The target is acyl carrier protein from Bacillota, a small protein that carries growing chains during fatty acid synthesis. The site is mostly helical, with a hydrophobic patch bordered by acidic side chains, and the binder is a 113-residue nanobody. All structures and binding effects here are predicted by computation, and none is an experimental finding.

Target sequence: MNFEKIKQIMVDTLSCDEEKITLDASIADDLSIDSLDAVELVMALEEAFDIKIPDEELTNMETVKDIVDCVEKYQG

Starting nanobody: QVQLQESGGGLVQAGGSLRLSCAASGNPELTLVMGWYRQAPGKEREFVAAISVRGIILYADSVKGRFTISRDNAKNTVYLQMNSLKPEDTAVYYCASGSRSYWGQGTQVTVSS

The predicted pose of the binder on its target:
Amino acid sequence: MNFEKIKQIMVDTLSCDEEKITLDASIADDLSIDSLDAVELVMALEEAFDIKIPDEELTNMETVKDIVDCVEKYQG
Amino acid sequence: QVQLQESGGGLVQAGGSLRLSCAASGNPELTLVMGWYRQAPGKEREFVAAISVRGIILYADSVKGRFTISRDNAKNTVYLQMNSLKPEDTAVYYCASGSRSYWGQGTQVTVSS
Repeated sequence: MNFEKIKQIMVDTLSCDEEKITLDASIADDLSIDSLDAVELVMALEEAFDIKIPDEELTNMETVKDIVDCVEKYQG
Repeated sequence: QVQLQESGGGLVQAGGSLRLSCAASGNPELTLVMGWYRQAPGKEREFVAAISVRGIILYADSVKGRFTISRDNAKNTVYLQMNSLKPEDTAVYYCASGSRSYWGQGTQVTVSS
């Protein structure tokens, strides 16, 4: 459930290729999301899920699964 | 559409400090995230730092602890405080926003040993 919502946010926010968004996908290498994009994505996720993600988590987000895990961690 | 104007570059000795500014004008919805990239001669442009209107901040590992990004939302202006400068920091620094859709003209930073 969260994965599908997160995937849609990534498509809507960054125009990522939806077919490349898999849990194993590397944010940088497979999806071509750079650091400015990552900040924009986190802001969109915080708004969509009504959560606060500590800045330190951005450097730990290497794969799509890391993003999903991070969102779930801060949902409570 | 957005216009970005950098300032504050210059020549400084190693160990010194500089403060860059980037003033944004135009549609504020396109400057919710702003940041800095830099490009040294013969190298690809690389990320330096970014900041959102809500205060989300990210730094490149190479500048963490030495550079501080901040913003004044009332002025729609982003600042990069660069301390403990090294010759390796020599580059043209570019302000960027809107998923890299808008770029400033660049400001030269030269760090001499």

Numbering is sequential along each chain and follows no antibody scheme. The target's patch comprises L36, V39, V42 and M43, with D34, D37, E40 and E46 around it. The nanobody covers it with CDR1 and CDR2, while CDR3 reaches the acidic rim. Its framework helps too: Y37 hydrogen-bonds to target D34, and F47 rests on target S35. Every mutation is in the nanobody, and each variant is made from and compared with the best design so far, called the parent.

The L58F variant's affinity is estimated to be much lower than the parent's. In CDR2, the nanobody's L58 lies against target S35, V39 and L58. With phenylalanine, no reliable binding pose emerges. Both residues are hydrophobic, so shape is the likely problem: a rigid ring may not fit where a branched chain does.

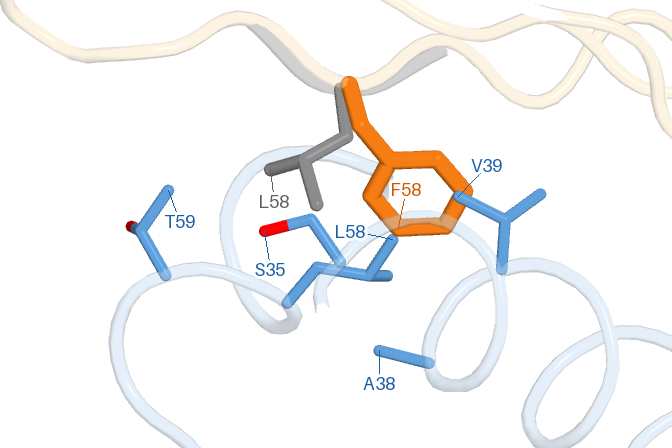
L58F laid onto the parent's pose near target S35, V39 and L58, with the old side chain gray, the new one orange and target residues blue. These views use one predicted model apiece and draw its polar contacts as dashes; the text goes by what most predictions agree on, which may be fewer bonds.

From the prediction, it seems that the R54I variant binds about as strongly as the parent. R54 in CDR2 touches target M43 and forms a salt bridge with target E46. Isoleucine keeps only the M43 contact, and nanobody Y37 gains some packing on target D34. The salt bridge appears dispensable, as surface ion pairs often are, and the parent stays.

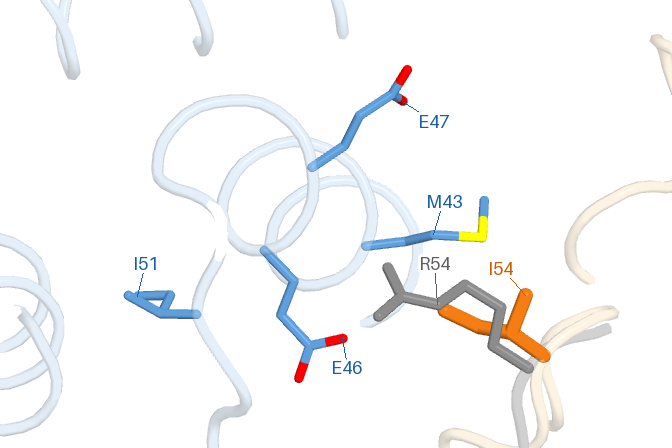
R54I beside target M43, E46 and E47.

Let's talk about V33L with R100H. The pair is predicted to hurt binding badly. V33 in CDR1 sits centrally on target L36, V39, E40 and M43, while R100 in CDR3 forms salt bridges with target D34 and D37. The variant has no dependable pose. Leucine may crowd the center, and histidine is short and mostly uncharged, but we cannot apportion the blame.

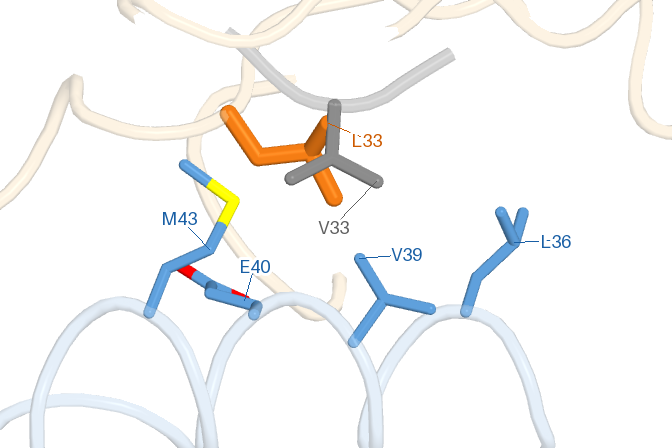
V33L among target L36, V39, E40 and M43.

The S99Y variant's affinity is estimated to fall far below the parent's. S99 in CDR3 hydrogen-bonds to target E40. Tyrosine also has a hydroxyl, but carries it at the end of a large ring, and the complex cannot be modelled with confidence. The acidic rim probably lacks room for it.

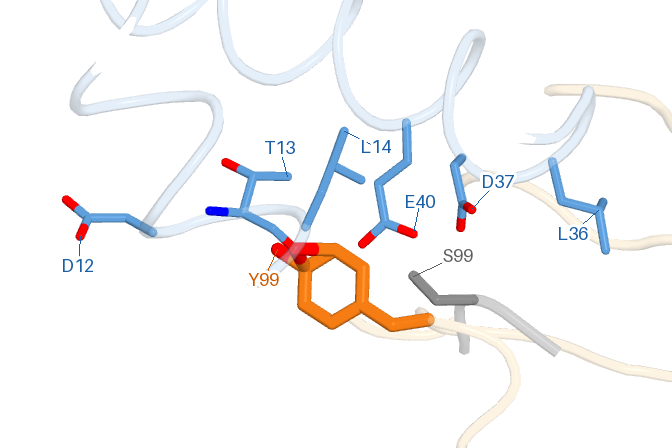
S99Y near target L36, D37 and E40.

It seems that the variant combining L32M and G35D binds much less strongly than the parent, as modelled. In CDR1, L32 lies on target M43 and G35 just grazes target L36. No convincing pose is found. Aspartate would bring a negative charge to a hydrophobic spot on an acidic protein, which makes it a suspect, though neither mutation is isolated.

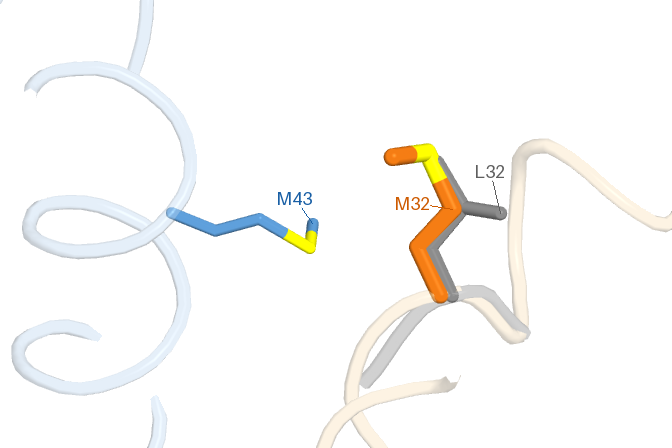
L32M laid onto the parent's pose beside target M43.

Let's talk about L32R. It is predicted to help binding, and this variant becomes the parent. Arginine lies against target M43 as leucine did, while nanobody S99 loses its hydrogen bond to target E40. These contacts do not explain the gain. Possibly the positive charge suits the acidic surroundings, even without a salt bridge.

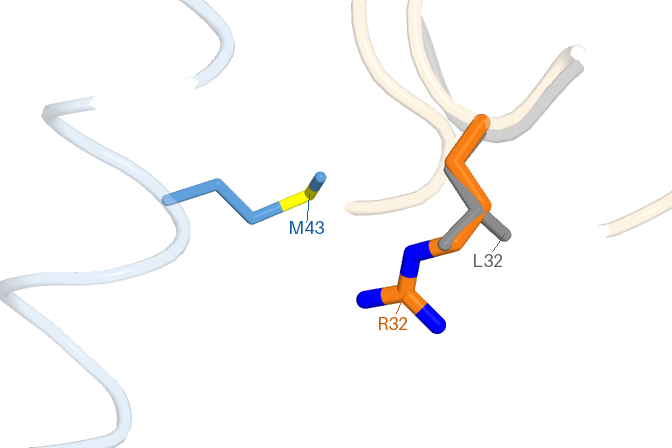
L32R against target M43.

With V33T and I57K together, affinity is estimated to be higher than the parent's, and both are carried forward. Threonine is about the size of valine. It keeps the packing on target L36, V39 and E40, gives up M43, and adds a hydrogen bond to E40. In CDR2, K57 retains isoleucine's backbone hydrogen bond to target D55 and adds a positive charge. Nanobody A50 also settles onto target V39. The new hydrogen bond is an attractive explanation, but the credit belongs to the pair.

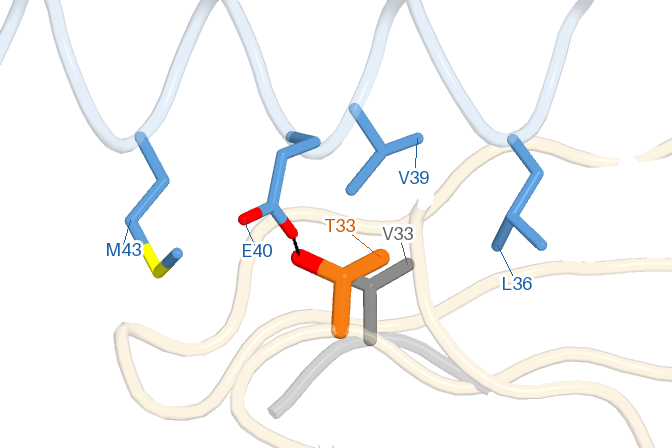
V33T among target L36, V39, E40 and M43.

The prediction suggests that the M34F variant binds less strongly than the parent. Methionine and phenylalanine alike hardly reach target L36 from this CDR1 position. The visible change is next door, where nanobody T33 loses target L36 and picks up M43. Position 34 usually points into a nanobody's core, so the ring may shift the loop from behind.

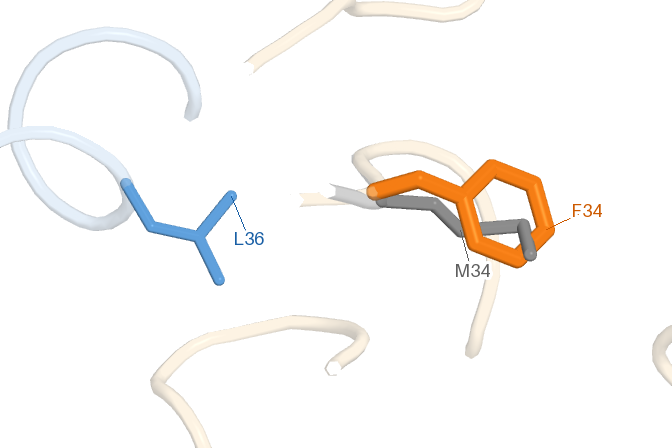
M34F near target L36.

Let's talk about A96F with R100Y, both in CDR3. They are expected to weaken binding severely. A96 only brushes target L36, whereas R100 pairs with target D34 and D37. With the two aromatic residues, the model finds no trustworthy pose. Tyrosine cannot supply arginine's charge, and phenylalanine adds considerable bulk; either could be responsible.

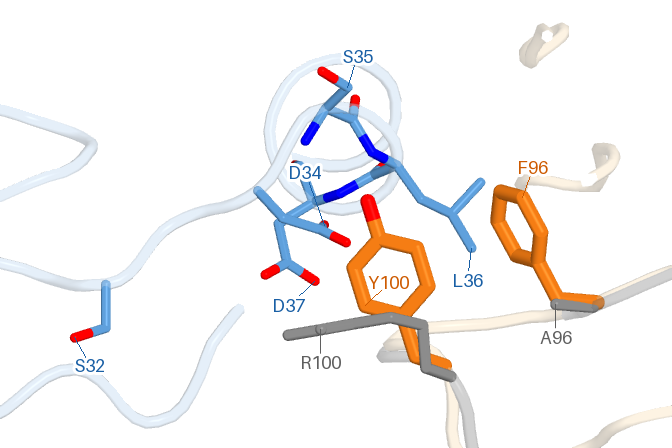
R100Y and A96F laid onto the parent's pose near target D34, L36 and D37.

The R54T variant's affinity is estimated to exceed the parent's, and it becomes the new parent. By this stage R54 touches target M43, E46 and E47, forms the salt bridge with E46, and makes hydrogen bonds involving target I51 and K52. Threonine keeps only the contact with M43, so the contacts alone do not account for the improvement. Perhaps immobilizing a long arginine costs as much as its bonds return. Isoleucine was neutral here, in an earlier parent, so threonine's smaller size or polarity may matter too.

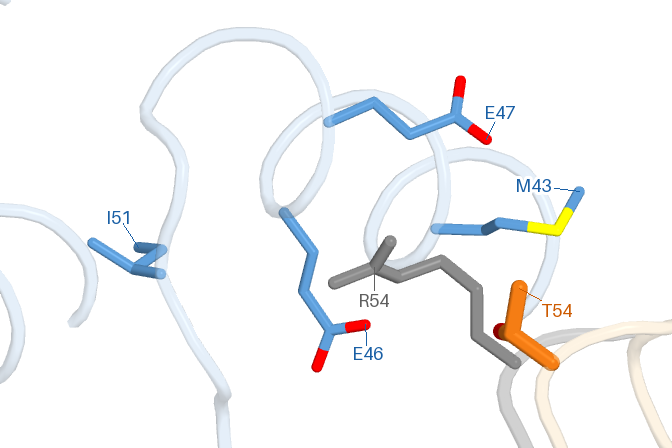
R54T beside target M43, E46 and E47.

It seems from the model that the G35A variant binds far less strongly than the parent. Glycine scarcely meets target L36, yet one added methyl group leaves no reliable pose. The absence of a side chain may be what lets L36 nestle in, or the nanobody's backbone may need glycine here.

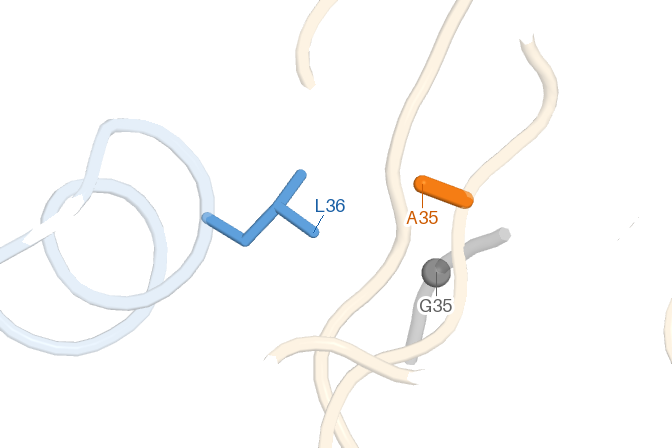
G35A near target L36.

Let's talk about R32K with I56G. Together they are predicted to hurt binding greatly. Lysine preserves arginine's charge and its contact with target M43. In CDR2, I56 covers target V39, V42, M43 and E46, whereas glycine only skims V39 and D55. Uncovering that hydrophobic surface is the likelier cause, although the lysine is not tested alone.

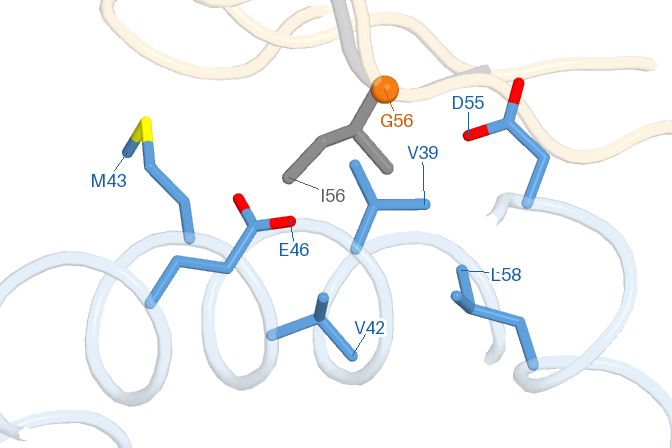
I56G near target V39, V42, M43 and E46.

The G35T variant's estimated affinity is much lower than the parent's. Threonine puts a branched side chain where glycine lightly meets target L36, and no credible pose results. Alanine, threonine and aspartate (the last alongside L32M) differ in chemistry but share this outcome, suggesting that the position has no room for a side chain.

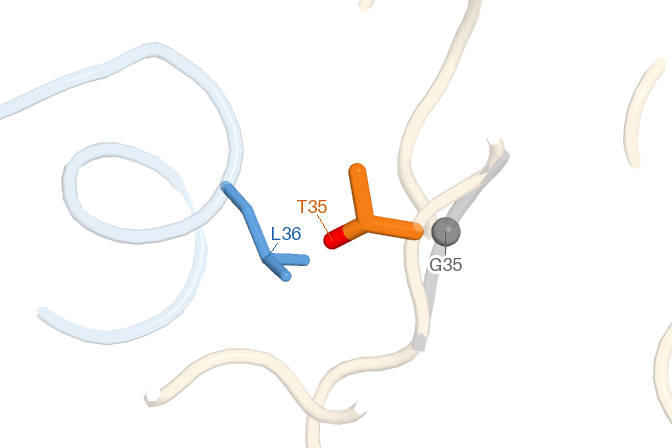
G35T laid onto the parent's pose near target L36.

In the prediction, the R32H variant seems to bind about as strongly as the parent, which keeps its arginine. Histidine packs against target M43 as well. Since it is mostly neutral, a full positive charge is probably unnecessary. What both residues offer, unlike leucine, is polar character along with a surface to lay on the methionine.

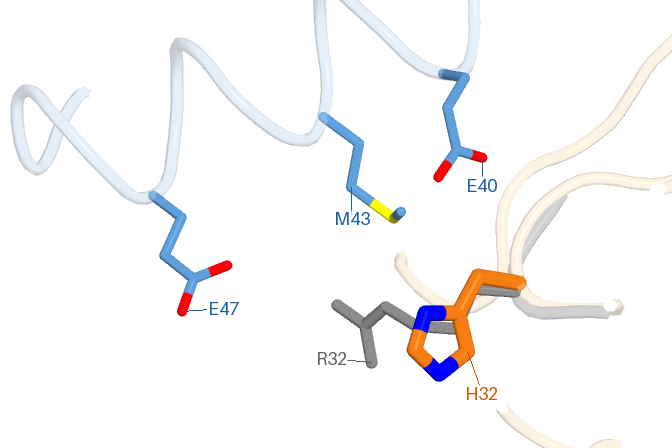
R32H near target E40, M43 and E47.

Let's talk about S97I with S99T, both in CDR3. The computed effect is a large loss of binding. Position 97 has only slight contact with target L36, before and after. S99 now hydrogen-bonds to target D37, but threonine loses that bond and merely brushes target T13, L14 and D37. Elsewhere, nanobody T33 gains a backbone hydrogen bond to target E40, and nanobody V53 meets target M43. The two branched residues may displace CDR3, and their effects cannot be separated.

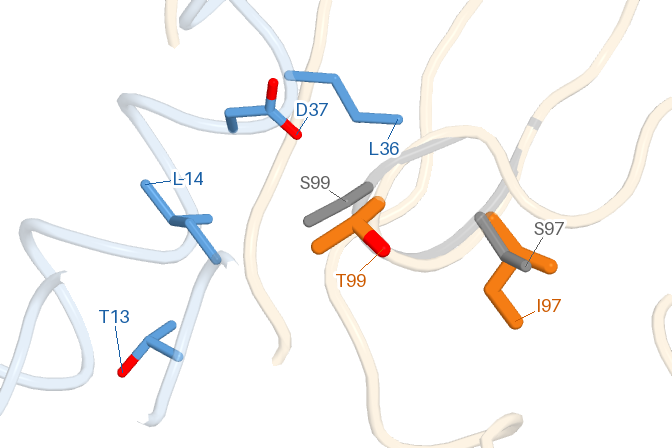
S99T and S97I near target T13, L14, L36 and D37.

The L58P variant's affinity is estimated to be far lower than the parent's. Of leucine's three target partners, S35, V39 and L58, proline keeps only V39. The loss spreads: nanobody A50 leaves target V39, and nanobody I56 leaves target M43 and E46. Proline probably distorts the CDR2 strand while filling less space. Together with L58F, this suggests a close fit to leucine's shape.

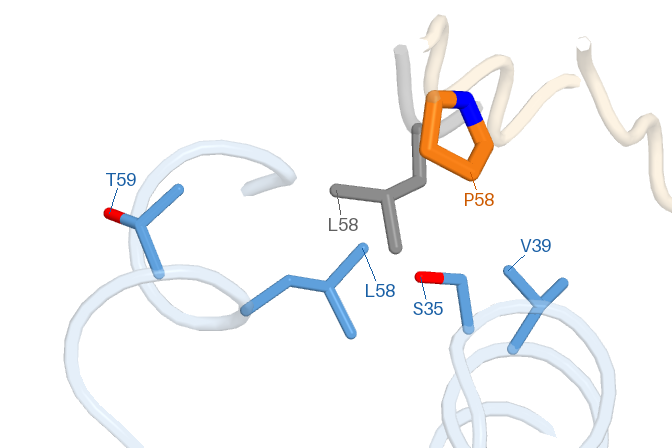
L58P near target S35, V39 and L58.

The best design overall carries L32R, V33T, R54T and I57K. It is predicted to bind much more strongly than the starting nanobody, and its interface is modelled with confidence.

Final nanobody: QVQLQESGGGLVQAGGSLRLSCAASGNPELTRTMGWYRQAPGKEREFVAAISVTGIKLYADSVKGRFTISRDNAKNTVYLQMNSLKPEDTAVYYCASGSRSYWGQGTQVTVSS

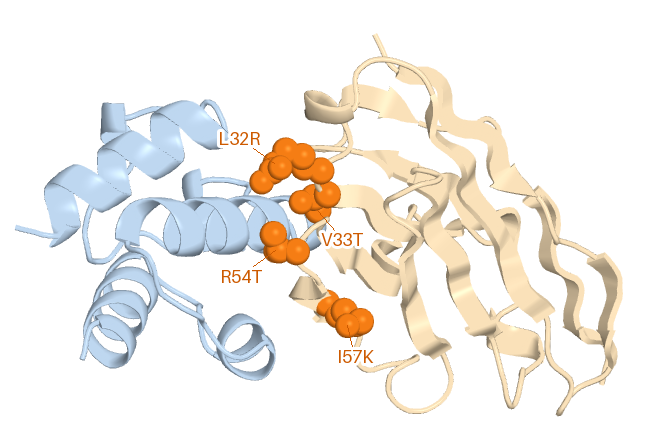
The final complex, with the target pale blue, the nanobody pale orange and the side chains that differ from the start as orange spheres.

For this target, the predictions favor closely fitted aliphatic side chains over the hydrophobic patch. Nanobody I56 covers target V39, V42 and M43, and nanobody L58 fits against target S35, V39 and L58. Nanobody A50, Y37 and F47 add supporting contacts, though none was varied.

Toward the edges, the predictions favor polar residues. On target M43, arginine or histidine suits nanobody position 32, and threonine suits position 54, where no salt bridge is needed. Nanobody T33, favored together with K57, both packs on the patch and hydrogen-bonds to target E40. At target D34 and D37, the preferred arrangement is a small hydrogen-bonding S99 and a positive R100, although that arginine was only ever replaced alongside another mutation.

The predictions argue against any side chain at nanobody position 35, aromatic rings at 34, 58 or 99, proline at 58, and probably glycine at 56 or added bulk at 96 and 97. Even positions that hardly touch the target can be intolerant of larger residues.